The target is a YchJ-like middle NTF2-like domain-containing protein. Its binding site combines an exposed strand, a neighbouring hydrophobic patch and a rim of charged side chains.

Target sequence: MTDSKQCPCTLGALYALCCGPLLSGQAPAATAEALMRSRYTAYVERNISYLLRTWHPSTRPSVLDPATIPTWCGLQIVRTERGRTDDDEGFVEFVATALVRHKLCTLHEVSRFVREAGQWLYVSGDLLEDGGPEEIRSSKTGRNDPCPCGSGKKYKKCCGTAA

The starting design is a 68-residue minibinder: QKKKKLKKKTTTKTFKINGIELIVTNTRYTDEDGDVEDIISLSQVKATTGLTRQQIFSAWQIIILLLQ

Modelled complex:
């Protein structure tokens, strides 16, 4: 476990107290949101094994090349529908931001999750109209704040650089 | 750091990938020093079965190239 790293999922907790135990297999995700956040963290870390084993078999890709995964810069959960510990289906609406060829790209999606044999699994997602809500800009990390990608650098020296 | 004024310009283009029409919005912020930040977002014209993760990653690469 990394000892003092902020969790990339932007919940505001240390990695070791947030997504770390899920990625290591010490505990399963208790809710669809927890799974979604852990999968975001796995994308940040290019942890392909975790992504594939938490993917529902009906939609799991045969290949996910880590070289195609962009640098992730932020995650905002907009809302959830069901997906609690006593549910078997859940939906998580989120906006995730990535850096691609020095441009910020947003993914605004509602992801569907199901729980089978006590394990939450990602099934599929739909892109929503007009990108993320206006809040993504107003909630943007300050230039001197730690970068949400988990690098430990200031935002202005990491995902906030245009060059 | 001192506060800076931002200028905002937005452009929108439509692309078709695997029969799904996508709206791509590029919002360009320019500060008074000329530093530029672009935010590119994707949405579907009509919500249906979404793109796979690999299709989304590929679409971003293609769209960035086409917007240059």
């Amino acid at each position: 476990m990394t000892d003092s790293k902020q969790c990339p999922c932007t919940l505001g907790a240390l990695y070791a107290l947030c997504c770390g135990p899920l990625l290591s297999g010490q505990a399963p995700a208790a809710t669809a949101e927890a799974l979604m956040r852990s999968r975001y963290t796995a994308y940040v870390e290019r942890n392909i094994s975790y992504l594939l084993r938490t993917w529902h078999p009906s939609t799991r890709p045969s290949v996910l090349d880590p070289a195609t995964i962009p640098t992730w810069c932020g995650l905002q959960i907009v809302r959830t529908e069901r997906g609690r510990t006593d549910d078997d289906e859940g939906f998580v609406e989120f906006v995730a931001t990535a850096l691609v060829r020095h441009k910020l790209c947003t993914l605004h999606e509602v992801s569907r999750f199901v729980r089978e044999a006590g394990q939450w699994l990602y099934v599929s997602g739909d892109l929503l109209e007009d990108g993320g809500p206006e809040e993504i800009r107003s909630s943007k990390t300050g230039r001197n704040d730690p970068c949400p990608c988990g690098s430990g650098k200031k935002y202005k020296k990491c995902c906030g650089t245009a060059a | 750091q001192k506060k800076k004024k931002l200028k905002k310009k937005t452009t929108t283009k439509t692309f078709k990938i695997n029969g799904i029409e996508l709206i791509v919005t590029n919002t360009r912020y320019t500060d008074e020093d000329g530093d530029v930040e672009d935010i590119i977002s994707l949405s579907q014209v009509k919500a249906t079965t979404g793109l796979t993760r690999q299709q989304i990653f590929s679409a971003w690469q293609i769209i960035i190239l086409l917007l240059q």

At the start, the binder's third strand pairs with the backbone of target Leu104 and Thr106, while its helix lays Phe57 and Trp60 against the patch around target Pro70 and Trp72. All structures and binding effects here are inferred by computation, not observed in experiments. Each design is made from the current lead, initially the starting sequence.

## Design 1: positions 29 and 42

In terms of predicted binding, Tyr29→Val with Leu42→Tyr makes the binder inferior to the starting design. Both are strand positions: binder Tyr29 grazes target Arg137, and binder Leu42 grazes target Thr106, Leu127 and Leu128. The variant cannot be placed reliably on the target, and these light contacts do not explain why.

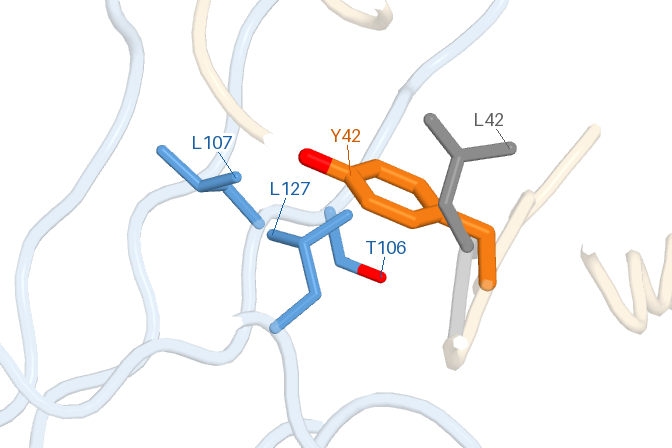
Leu42→Tyr laid onto the earlier pose, with the old side chain gray, the new one orange, and target Thr106, Leu107 and Leu127 blue. Here and below, any dashes link polar atoms that lie close in one sampled model; a bond that most other predictions lack is treated as absent in the text.

## Design 2: position 50

The binder bearing Gly50→Lys is predicted to outperform the starting design and becomes the current lead. The loop glycine only brushes target Gly125 and Asp126, whereas lysine packs against that aspartate and forms a salt bridge. This charge pairing probably outweighs the contacts lost at binder Ser43 and Gln44.

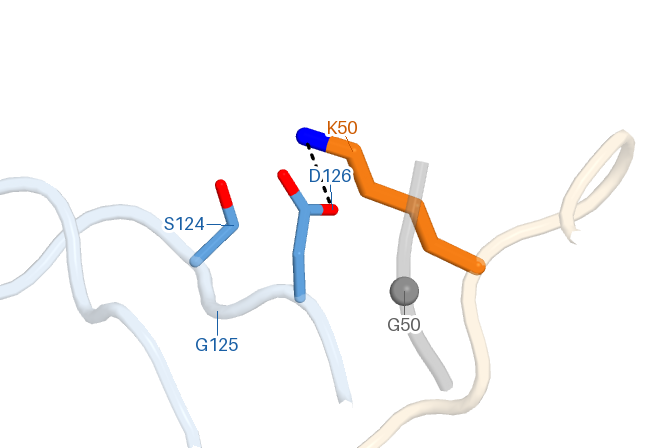
Gly50→Lys beside target Ser124, Gly125 and Asp126.

## Design 3: positions 38 and 44

The Asp38→Ser, Gln44→Met variant is expected to be less able to bind than the current lead. On the third strand, Met44 gains packing against target Leu127, while position 38 stays in faint contact with target Leu104. Binder Glu37, however, loses its hydrogen bond to target Tyr155, which may contribute to the decline.

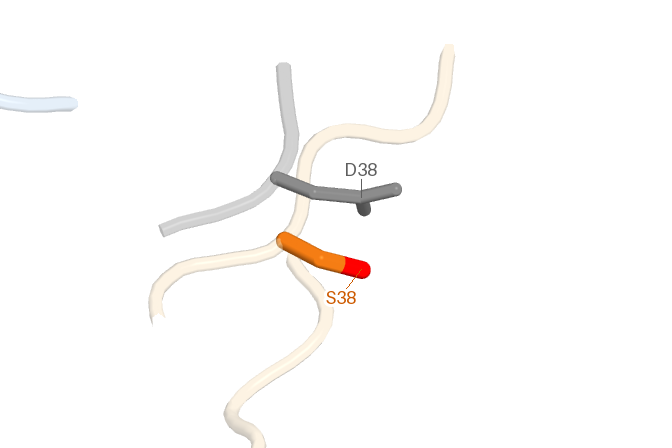
Asp38→Ser, with no target residue close enough to draw.

## Design 4: positions 61 and 64

For modelled binding, Gln61→Glu with Ile64→Ala is superior to the current lead, and both helix mutations are kept. Binder Glu61 turns a hydrogen bond with target Arg101 into a salt bridge. The smaller Ala64 gives up target Cys105 but still meets target Val100, Arg101 and Lys103, and binder Ile39 and Ile40 gain contacts. The salt bridge is a plausible cause, though neither mutation is tested alone.

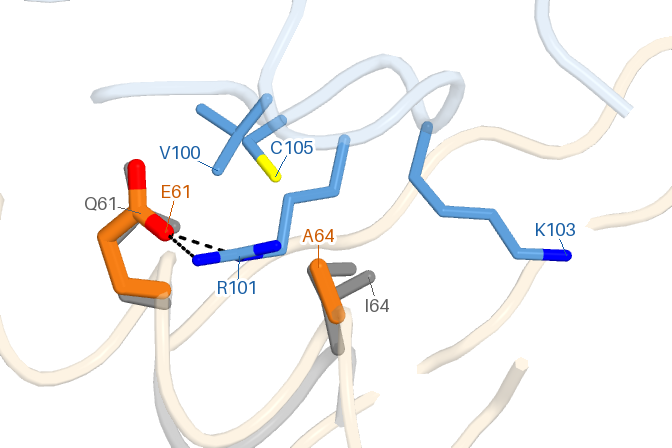
Gln61→Glu and Ile64→Ala with target Val100, Arg101, Lys103 and Cys105.

## Design 5: positions 67 and 68

With Leu67→Lys and Gln68→Ser, the binder is predicted to underperform the current lead. Both original C-terminal residues skim target Lys103; afterwards only Lys67 does. Bringing two lysines together may be unfavourable, and binder Lys50 also loses its packing against target Asp126.

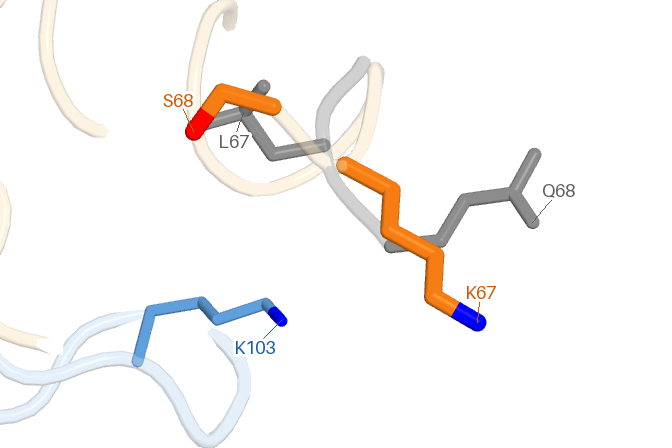
Leu67→Lys and Gln68→Ser near target Lys103.

## Design 6: positions 33, 42 and 60

Asp33→Trp, Leu42→Ser and Trp60→Tyr are expected to leave the binder far less able to bind than the current lead. No reliable pose emerges. In the lead, binder Asp33 and Leu42 make little or no contact, but Trp60 lies against target Pro70, Trp72, Ala98, Val100, Cys105, Thr106 and Leu107. Tyrosine may be too small and polar for this patch, although the other mutations could also matter.

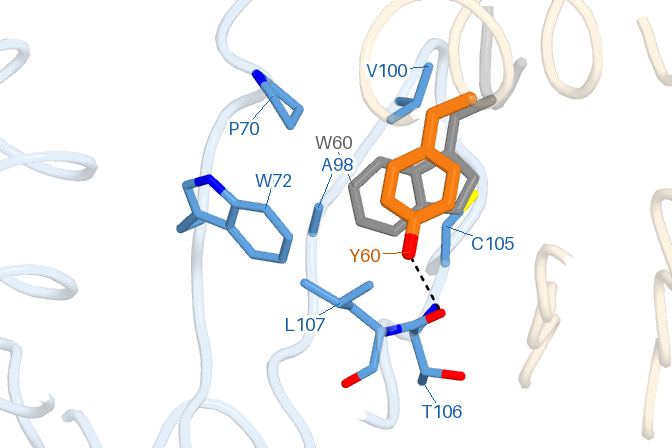
Trp60→Tyr among target residues including Pro70, Trp72, Val100 and Leu107.

## Design 7: positions 43 and 60

In computed binding, Ser43→Val with Trp60→Met is far inferior to the current lead. Binder Ser43 normally rests against target Glu129 and binder Trp60 on the hydrophobic patch; the variant has no dependable placement. Methionine is hydrophobic but lacks a broad, flat ring, so shape may matter here.

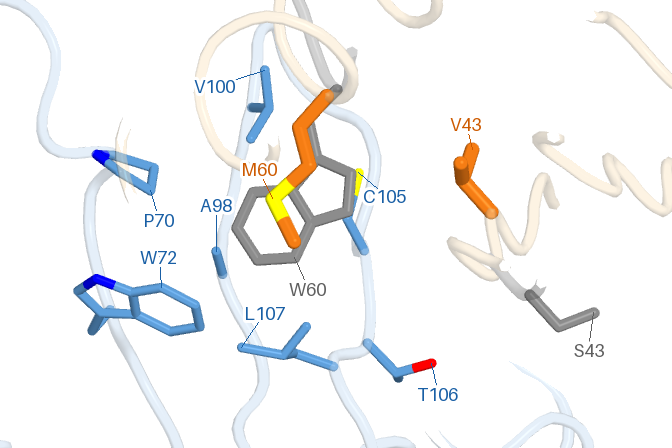
Trp60→Met and Ser43→Val with target residues including Trp72, Val100 and Cys105.

## Design 8: positions 38, 40 and 61

The binder carrying Asp38→His, Ile40→Met and Glu61→Leu is predicted to fall far behind the current lead. It removes the acids that pair with target Lys103 and Arg101, and alters the residue whose backbone bonds to target Leu104 and Thr106. Lost charge pairing is a likely factor, but the new pose is uncertain and the effects cannot be separated.

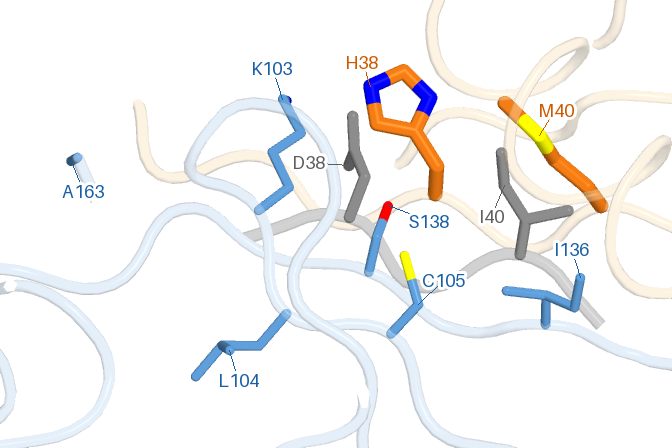
Ile40→Met and Asp38→His with target residues including Lys103, Leu104 and Cys105.

## Design 9: position 65

The Leu65→Glu variant is expected to bind about as well as the current lead, which stays. This helix position keeps its packing against target Arg101 and adds a salt bridge. Meanwhile binder Lys4 approaches the like charge of target Arg143, possibly offsetting any gain.

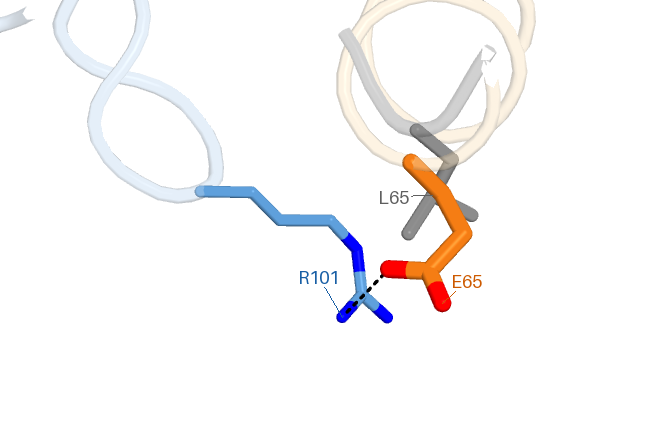
Leu65→Glu beside target Arg101.

## Design 10: position 2

In predicted binding, Lys2→Asn is on par with the current lead and is not kept. Neither side chain at this N-terminal loop position holds a lasting contact with the target, which fits the result.

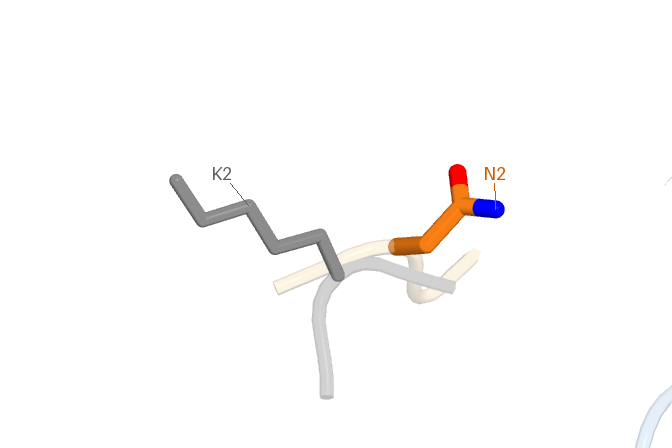
Lys2→Asn, with no target residue near enough to show.

## Design 11: positions 6 and 65

The binder bearing Leu6→Asn and Leu65→Gln is modelled to perform like the current lead, which remains. Loop position 6 has no stable contact in either form, and Gln65 lies against target Arg101 as leucine does. That packing apparently tolerates a polar side chain.

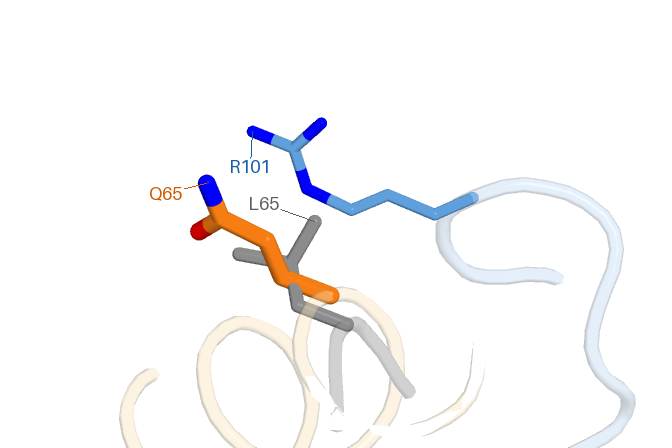
Leu65→Gln beside target Arg101.

## Design 12: positions 39 and 60

The Ile39→Val, Trp60→Arg variant is expected to bind far less well than the current lead. It yields no trustworthy pose. Valine shortens a strand side chain that contacts target Leu104 and Arg137, while arginine would bring a charge into the hydrophobic patch. Each Trp60 replacement so far accompanies a large decline, which implicates that position without isolating it.

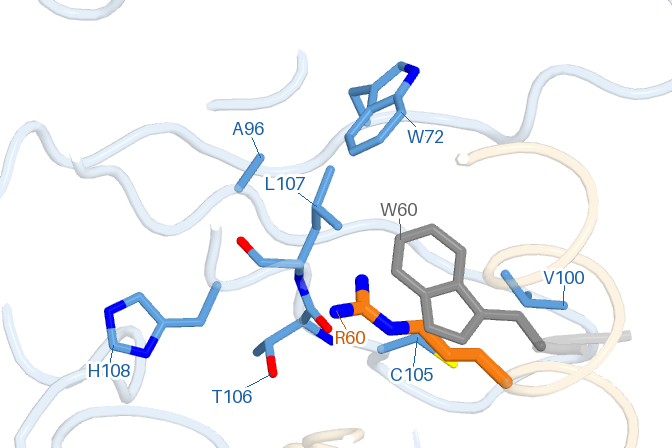
Trp60→Arg laid onto the earlier pose, with target residues including Trp72, Val100 and Leu107.

## Design 13: position 40

For computed binding, Ile40→Phe leaves the binder level with the current lead and is not adopted. Phenylalanine preserves the packing against target Lys103 and Cys105 and the hydrogen bonds to target Leu104 and Thr106. Those bonds use the binder's backbone, which may explain the tolerance.

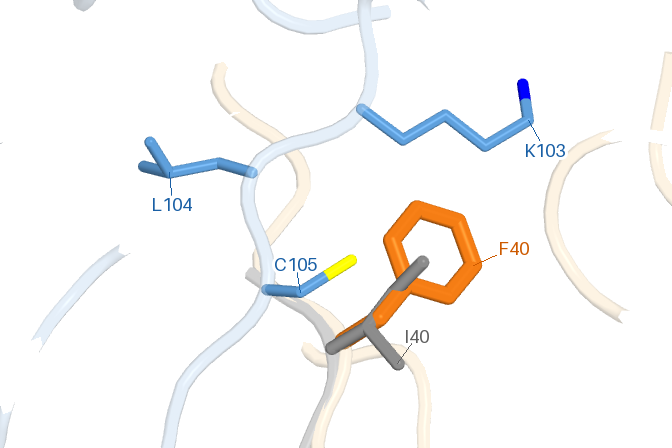
Ile40→Phe with target Lys103, Leu104 and Cys105.

## Design 14: positions 35, 37 and 65

With Asp35→Asn, Glu37→Ile and Leu65→Glu, the binder is predicted to outperform the current lead, and all three carry forward. Loop position 35 loses its salt bridge to target Arg143. On the strand, Ile37 trades a hydrogen bond to target Tyr155 for packing against that ring and target Cys159. Binder Glu65 again pairs with target Arg101. Since that mutation alone is neutral in design 9, the gain probably involves the others, perhaps through the new hydrophobic packing.

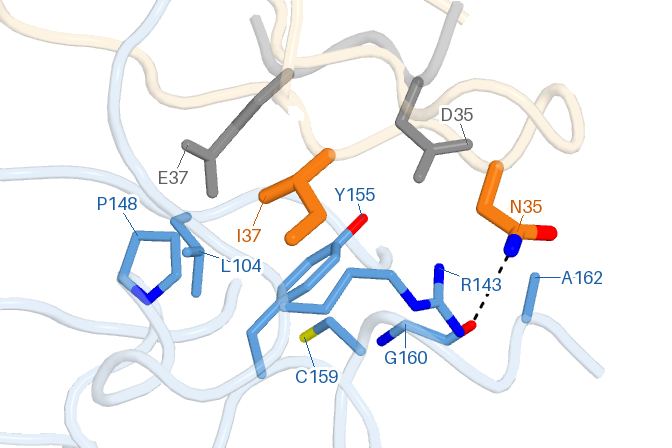
Glu37→Ile and Asp35→Asn with target residues including Leu104, Arg143, Tyr155 and Cys159.

## Design 15: positions 6, 39 and 67

Leu6→Ser, Ile39→Leu and Leu67→Gln are expected to leave the binder less able to bind than the current lead. Leu39 adds contact with target Pro133, but Ser6 lets go of target Tyr155, and Gln67 loses both packing and a backbone hydrogen bond with target Lys103. Binder Ile37 also loses contacts, so reduced packing overall is a reasonable explanation.

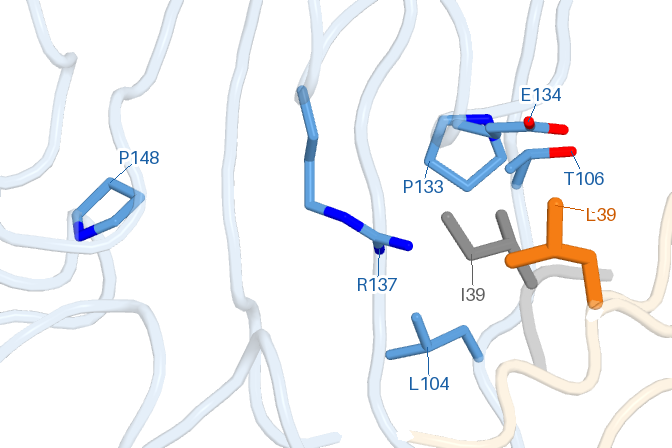
Ile39→Leu with target residues including Leu104, Pro133 and Arg137.

## Design 16: positions 2 and 43

In terms of predicted binding, Lys2→Asn with Ser43→Val is superior to the current lead, and both are kept. Asn2 still makes no lasting contact, but the pose shifts. Where serine rested against target Glu129, Val43 packs against target Cys105 and takes over from binder Ile40 the backbone pairing with target Leu104 and Thr106. Binder Tyr29 and Asp38 now engage target Arg143, the aspartate through a salt bridge.

Valine suits strands, and Lys2→Asn alone is neutral in design 10, so Val43 is the likelier cause. This also casts further suspicion on Trp60→Met in design 7.

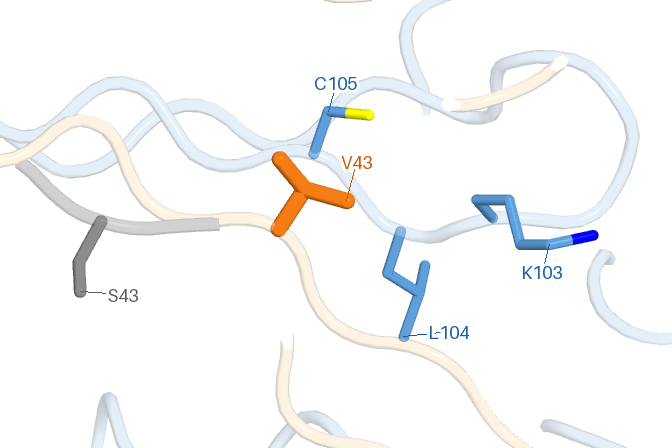
Ser43→Val, with the old binder laid onto the new pose, beside target Lys103, Leu104 and Cys105.

## Design 17: positions 37 and 67

The Ile37→Val, Leu67→Val variant is expected to be far less able to bind than the current lead. Position 37 loses a glancing contact with target Arg143, while Val67 keeps its packing on target Lys103, adds a backbone hydrogen bond to it and reaches target Ile136. The pose shifts again, and binder Tyr29 and Asp38 lose their hold on target Arg143, which may outweigh the local gains.

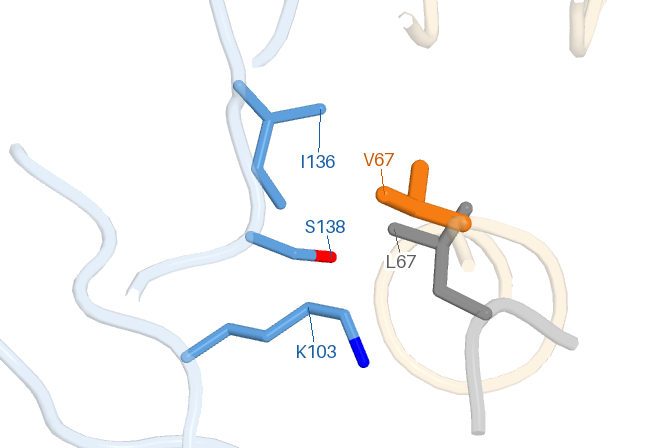
Leu67→Val with target Lys103, Ile136 and Ser138.

## What the predictions favor

Design 16 is the best overall, with a confidently modelled interface and far better predicted binding than the start. It carries Lys2→Asn, Asp35→Asn, Glu37→Ile, Ser43→Val, Gly50→Lys, Gln61→Glu, Ile64→Ala and Leu65→Glu.

Final sequence: QNKKKLKKKTTTKTFKINGIELIVTNTRYTDEDGNVIDIISLVQVKATTKLTRQQIFSAWEIIAELLQ

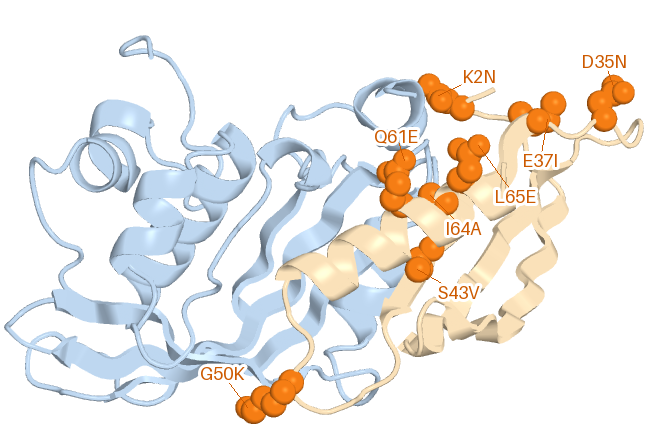
The final complex, with the target pale blue, the binder pale orange and side chains that differ from the start as orange spheres.

The predictions favor a binder whose helix covers the hydrophobic patch with aromatic rings, Phe57 and Trp60, beside Arg53, which pairs with target Glu109. Of these, only Trp60 is ever varied. They also favor a strand that bonds to the backbone of target Leu104 and Thr106, with a strand-forming hydrophobic residue such as valine at binder position 43.

Around this core, the favored charges complement the target: Lys50 for target Asp126, Glu61 for target Arg101, and Asp38, alongside Tyr29, for target Arg143. Alanine suffices at binder position 64, and position 65 accepts leucine, glutamine or glutamate. Judging from combined mutations, the changes to avoid are replacing Trp60, removing the acids at 38 and 61, replacing Leu42 or Leu67, and disturbing the contacts with target Arg143.